Scientist: The target is a malectin domain-containing protein from Stentor coeruleus.

Target sequence: MKAIDGLFILTLTFKIVESCSTGKIYDLTYYFESSTNDILTCDNRAPVKAVSPGIYALNGPPALASIWDSKTNTNAYHCTMTEYFFIPALPYYVLITTFGDDYITVKINDVQVSEISTTAQCTYQVDKVATSYIKPGLNKLYIDANNQGSYGLFAYRLKIVSKFAA

Starting binder sequence: DDDDDTVLYELTLEVKFRLPDGTEIERTNIATVFVNEDGEDTDINDAVDAVLRAKDRDDDIEELRVAARELRRRRR

The predicted pose of the binder on its target:
Amino acid sequence: MKAIDGLFILTLTFKIVESCSTGKIYDLTYYFESSTNDILTCDNRAPVKAVSPGIYALNGPPALASIWDSKTNTNAYHCTMTEYFFIPALPYYVLITTFGDDYITVKINDVQVSEISTTAQCTYQVDKVATSYIKPGLNKLYIDANNQGSYGLFAYRLKIVSKFAA
Amino acid sequence: DDDDDTVLYELTLEVKFRLPDGTEIERTNIATVFVNEDGEDTDINDAVDAVLRAKDRDDDIEELRVAARELRRRRR
Repeated sequence: MKAIDGLFILTLTFKIVESCSTGKIYDLTYYFESSTNDILTCDNRAPVKAVSPGIYALNGPPALASIWDSKTNTNAYHCTMTEYFFIPALPYYVLITTFGDDYITVKINDVQVSEISTTAQCTYQVDKVATSYIKPGLNKLYIDANNQGSYGLFAYRLKIVSKFAA
Repeated sequence: DDDDDTVLYELTLEVKFRLPDGTEIERTNIATVFVNEDGEDTDINDAVDAVLRAKDRDDDIEELRVAARELRRRRR
């Protein structure tokens, strides 16, 4: 943009950018998964770094890292997470996998992902199509996880494939 | 294929962006990409350049840096 003031320069460059395309298409595969690096806000408490609760192994396909605000604390009944991620090109294929003990709600870019049930208790929700929620550039993932007693936890994975032309 | 290698790269995307409230945050995104490399050409540079052009399409991106590391190579 700042170089555009040189009108004669634009004429001399004569669509070089348009002619540089090789036409090759690449698949960029990106995984965004729950981890102990996530920050959780639970039950009106200050945000904390997630921990592994250490109670249940989520070894389904795929294996997921379960997270909560503490290992054995039954005090947290409600945890939320907001995370941001960057996608460099239009996503062509997006799958989301979740687990919520007891329930999970997912929003992407402030839109609820309806493919993830909010009423399926303690259920692996595997490889649900979420392509329409992801955009090129900055994306926001929001998770609301509810625990109705005992231990809470949730987990997530986004698999995002973008096609881009060089 | 003929002389092509299929190469798996890990891309590390270091992104600085501005939230609506004016706050700047940084994130590191890890992605993978398969490319075919023909002889002396390395498509990874073209792939990296294509990723870097994404910054021009998103006003919220303040800075984008991309590094690529070869993970696996298969000759065909």

All structures and effects on binding here are computed predictions, not measurements.

The first mutant is D43Y. In the binder's first helix, D43 forms a salt bridge with target K24 and a hydrogen bond to target Y26, packing against both. How does the substitution change affinity?

Colleague: It is predicted to leave it about unchanged, so the starting design remains the running best. Tyrosine gives up the polar interactions but still packs against Y26, which may compensate.

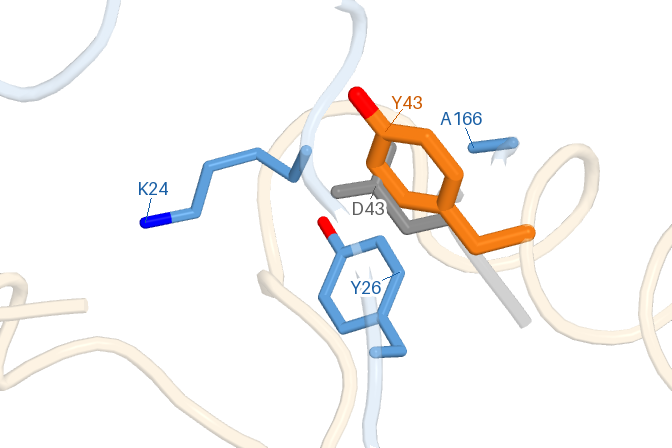
D43Y beside target K24, Y26 and A166, with the old side chain gray, the new one orange and target residues blue. Each close-up shows one of several predicted models, with close polar atoms joined by dashes; the text counts only contacts that most of the models share.

Scientist: R27, in the binder's second strand, forms a salt bridge with target E83. Does R27N leave binding unchanged?

Colleague: Yes, roughly, in the prediction, and it isn't kept. Asparagine hydrogen-bonds to the backbone of target Y84 instead, apparently an even trade.

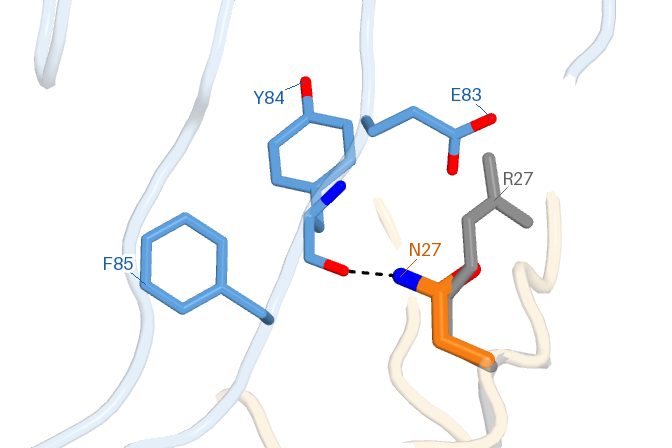
R27N with target E83, Y84 and F85.

Scientist: F17, in the binder's first strand, packs against target Y84 and L138. Is F17Y a gain, a loss or a wash?

Colleague: A predicted gain, making it the running best. Y17 packs against target F86 and L138 and hydrogen-bonds to the L138 backbone. Binder I25 also reaches L138, and R27 settles against Y84 as L19 leaves it. The added hydroxyl probably anchors the ring while preserving its hydrophobic packing.

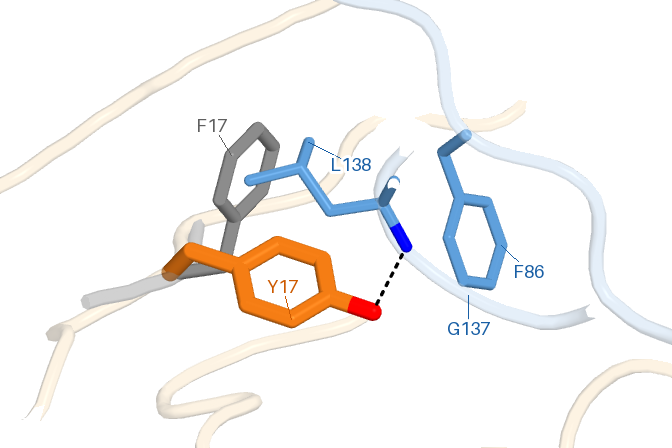
F17Y with target F86, G137 and L138.

Scientist: In the binder's second strand, N29 packs against target F32 and F86 and hydrogen-bonds to the F86 backbone. In its first helix, V51 touches target P88 and F164. Does N29L with V51I gain or lose affinity?

Colleague: It is expected to lose affinity, so both are dropped. I51 adds contact with target L28, but L29 only packs against F86. The binder shifts, and Y17 loses its hydrogen bond. Leucine's inability to replace asparagine's polar contact may matter, though this mutant can't separate the substitutions.

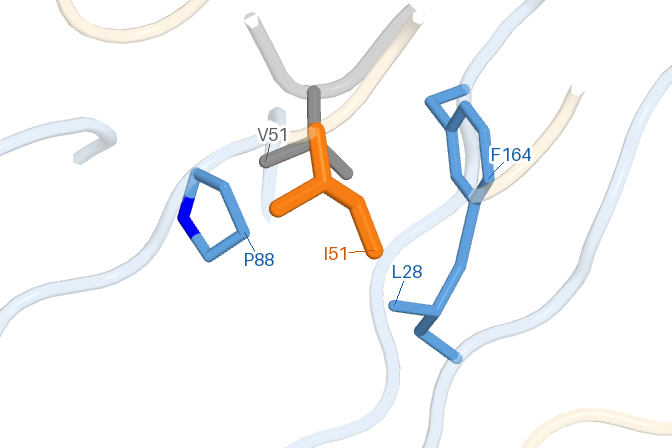
V51I with target L28, P88 and F164.

Scientist: Binder D60 sits in a loop without steady target contact. True or false: D60S would favor binding.

Colleague: False; it is predicted to disfavor binding, and D60 stays. Serine makes no steady contact either, yet the pose moves, Y17 loses its hydrogen bond and binder I25 leaves target L138. Contacts at position 60 don't explain this; perhaps aspartate supports the loop's shape.

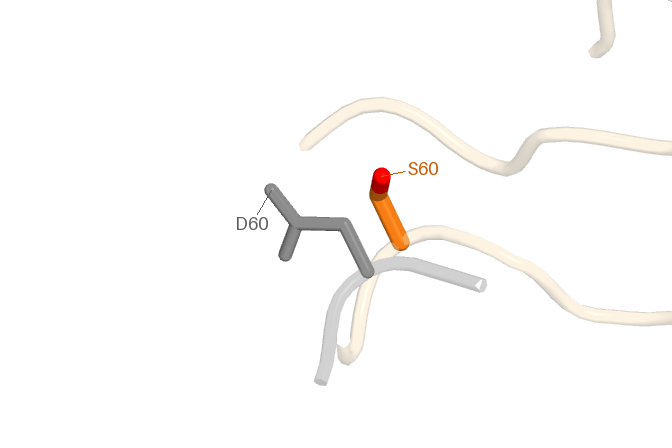
D60S, with no target residue close enough to be drawn.

Scientist: In the binder's first helix, D46 rests against target Y26 and A50 against target F164. How does D46E with A50L change affinity?

Colleague: It raises predicted affinity, and both join F17Y in the running best. E46 hydrogen-bonds to Y26 and packs against it and target A166, while L50 covers target Y26, F164, A165 and A166. The longer side chains seem to fill space between the helix and this aromatic patch, though neither can take sole credit.

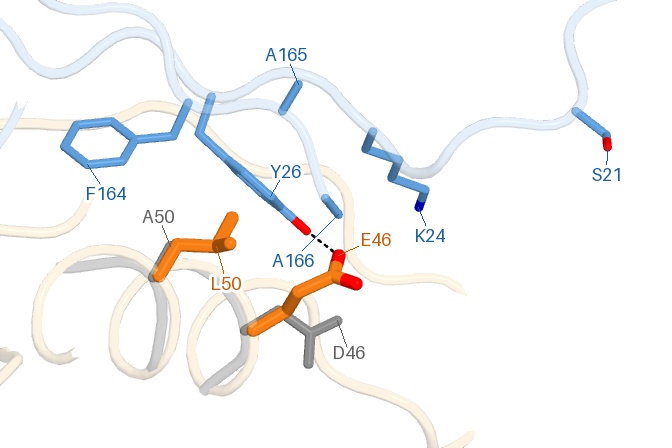
D46E and A50L with target S21, K24, Y26, F164, A165 and A166.

Scientist: Further along that helix, binder A54 packs against target P88. Does A54G leave binding unchanged?

Colleague: No, predicted binding falls sharply, so alanine stays. Glycine only grazes target F86 and P88, and binder Y17 loses its hydrogen bond to target L138. Removing the methyl group probably loosens both the packing and the helix.

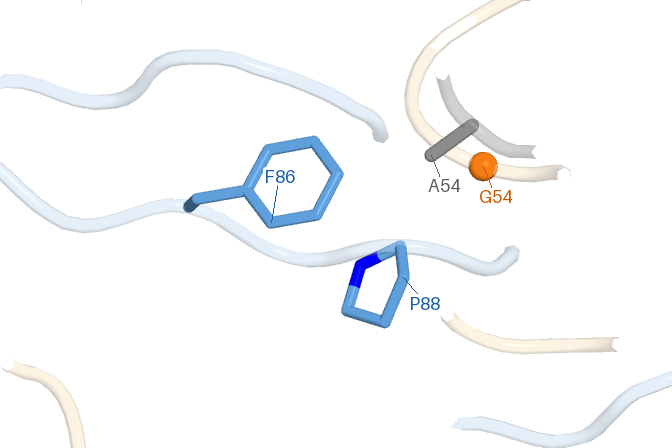
A54G with target F86 and P88.

Scientist: N36, in the binder's third strand, has no steady target contact, while its loop residue I61 packs against target F86. Is N36D with I61F a gain, a loss or a wash?

Colleague: A large predicted loss, and neither is kept. D36 gains a backbone hydrogen bond to target K24, but F61 has no steady target contact and Y17 again loses its hydrogen bond. The ring may not fit where isoleucine does, although either substitution could be responsible.

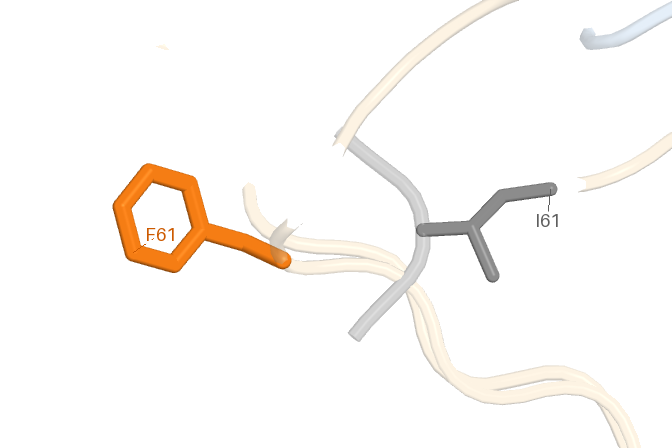
I61F, with no target residue close enough to be drawn.

Scientist: Binder R27 now packs against target Y84 and hydrogen-bonds to its backbone. Does R27K gain or lose affinity relative to the running best?

Colleague: Neither, by the prediction, so arginine stays. Lysine keeps the packing and swaps the hydrogen bond for a salt bridge with target E83. Taken with R27N, this suggests that various polar side chains serve here.

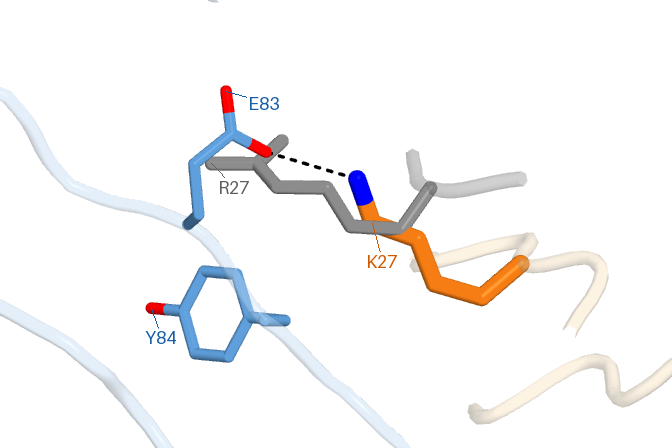
R27K with target E83 and Y84.

Scientist: D38, in a binder loop, makes no steady contact with the target. True or false: D38P would favor binding.

Colleague: False; it is modelled as disfavoring binding, and is dropped. Proline makes no steady contact itself. Binder F34 gains backbone pairing with target D27, but binder D43 loses its salt bridge to target K24. Proline's rigidity may reshape the loop leading into the helix.

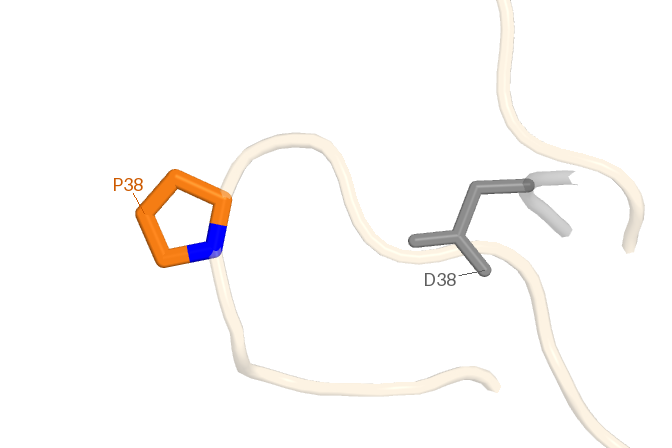
D38P, with no target residue close enough to be drawn.

Scientist: Binder N29 hydrogen-bonds to the backbone of target F86. How does N29W change affinity?

Colleague: It greatly lowers predicted affinity, so asparagine stays. Tryptophan packs against target Y30, F32, F85 and F86, but the backbone hydrogen bond disappears, as does Y17's bond to target L138. Broader aromatic contact apparently can't replace a well-placed polar group.

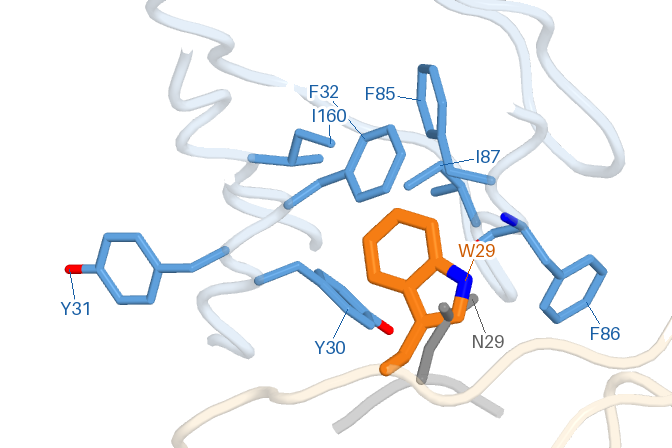
N29W with target Y30, Y31, F32, F85, F86, I87 and I160.

Scientist: Back to binder D38, which has no steady target partner. Does D38E leave binding unchanged?

Colleague: Yes, predicted binding is about the same, and the running best stands. Glutamate finds no steady partner either. Unlike proline, it preserves the charge and backbone freedom, which may be all this loop needs.

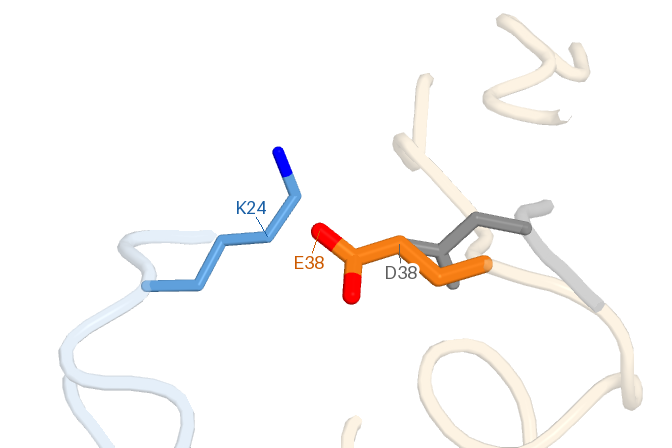
D38E with target K24.

Scientist: What about A54L, replacing the binder alanine that sits against target P88: gain, loss or wash?

Colleague: A large predicted loss, and it is discarded. No reliable bound arrangement emerges, so there are no new contacts to trust. Leucine may simply be too large for the space.

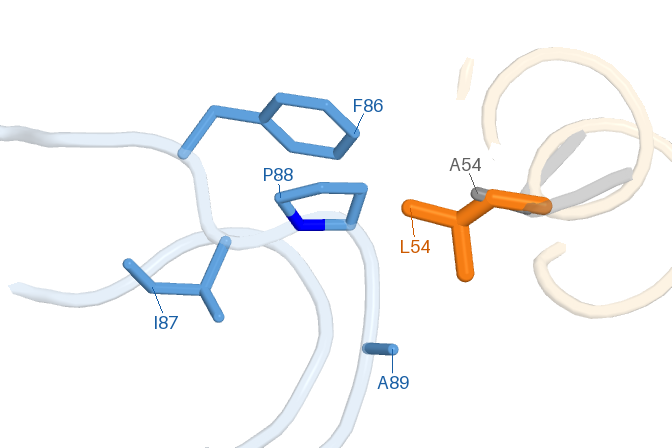
A54L laid onto the earlier design's pose, with target F86, I87, P88 and A89.

Scientist: A31, in the loop just before the binder's third strand, packs against target L28 and Y30. Does A31P gain or lose affinity?

Colleague: It is predicted to gain, and is carried into the running best. Proline touches the same residues. Elsewhere, binder R27 regains its salt bridge with target E83, while a few packing contacts drop away. The contacts offer no clear explanation, but proline may hold the backbone ready for binder T32 to pair with target T29.

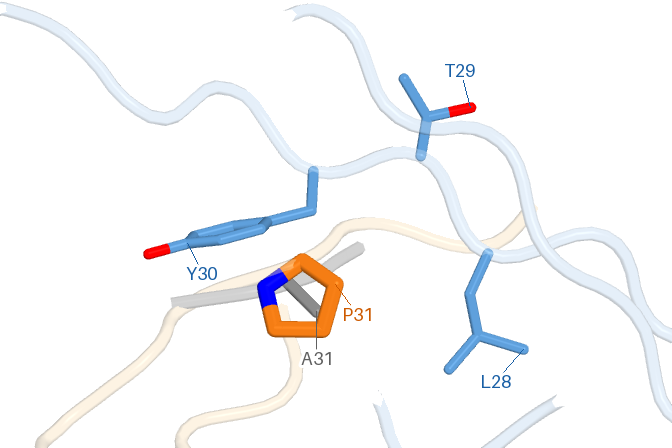
A31P with target L28, T29 and Y30.

Scientist: In this running best, binder A54 only brushes target F86 and P88. True or false: A54G would favor binding here.

Colleague: False; it is expected to disfavor binding strongly, and alanine stays. Glycine brushes the same residues, but the binder shifts and its I25 leaves target L138. With so little direct contact at stake, alanine's support of the helix is a plausible explanation.

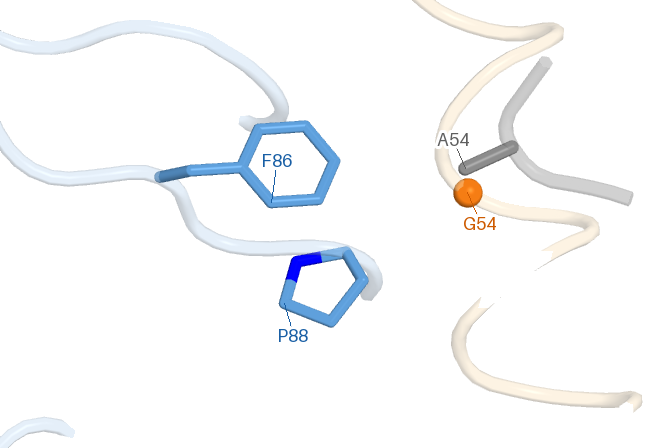
A54G in the binder carrying A31P, with target F86 and P88.

Scientist: A47, in the binder's first helix, packs against target Y26. How does A47V change affinity?

Colleague: It lowers predicted affinity and isn't kept. Valine still touches Y26, but the pose changes: binder D41 gains a backbone hydrogen bond to target K24 while D43 loses its salt bridge there. A branched side chain probably crowds this spot and suits the helix less well.

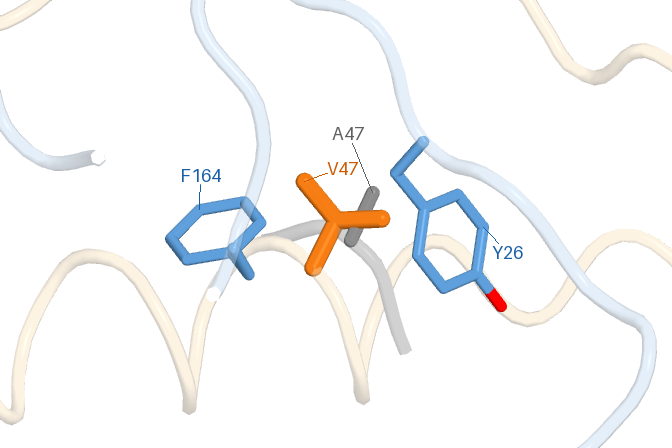
A47V with target Y26 and F164.

Scientist: Binder N29 now packs against target Y30 and F86, hydrogen-bonding to Y30 and the F86 backbone. Does N29G leave binding unchanged?

Colleague: No, predicted binding drops steeply, so asparagine stays. Glycine makes no steady contact, the binder moves, and its I25, P31 and D43 lose packing against the target. Every replacement tried here removes the hydrogen bond to F86, suggesting that it helps position the binder.

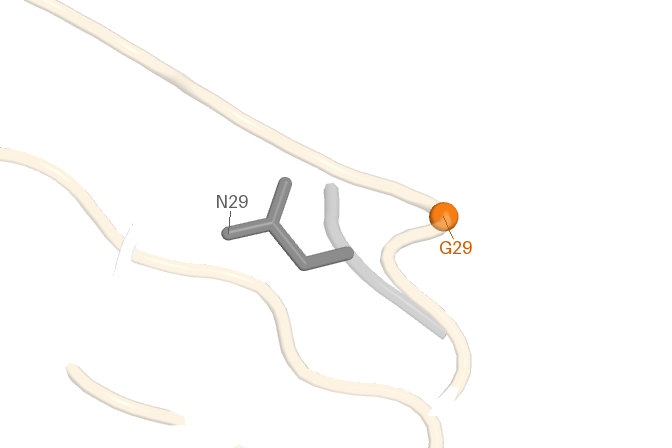
N29G, with no target residue close enough to be drawn.

Scientist: Which design is best overall?

Colleague: The one carrying F17Y, A31P, D46E and A50L. It has a confidently modelled interface and is predicted to bind far better than the start.

Final binder sequence: DDDDDTVLYELTLEVKYRLPDGTEIERTNIPTVFVNEDGEDTDINEAVDLVLRAKDRDDDIEELRVAARELRRRRR

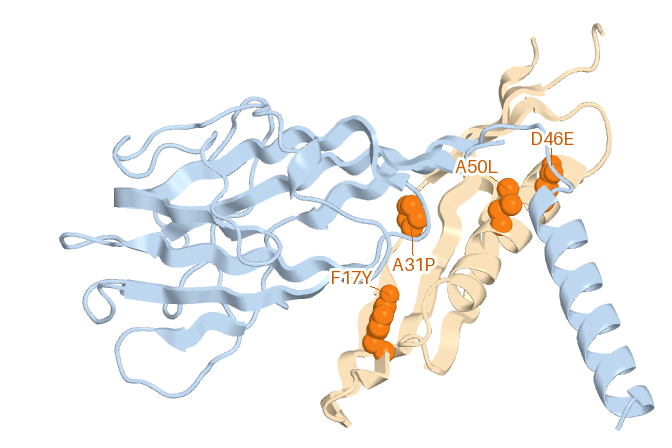
The whole final complex, with the target pale blue, the binder pale orange and side chains that differ from the start as orange spheres.

Scientist: So what does this target want from a binder?

Colleague: The predictions favor hydrophobic packing anchored by hydrogen bonds to the target's backbone. Binder L13, V15, I61 and L64 pack around target F86, I25 meets target Y84 and L138, and V51 meets target P88 and F164. The anchors are tyrosine at binder position 17, bonding to L138, and asparagine at 29, bonding to F86. Proline is favored at 31, beside the backbone pairing of binder T32 with target T29. Against target Y26 and F164, glutamate at 46 and leucine at 50 are favored as a pair, with small alanines kept at 47 and 54. Position 27 tolerates other polar side chains, and 43 tolerates tyrosine.

The predictions argue against trading N29's hydrogen bonds for bulk or flexibility, shrinking or enlarging A54, and putting valine at 47. They also disfavor N36D with I61F, proline at 38 and serine at 60, so even loop residues without steady target contact deserve care.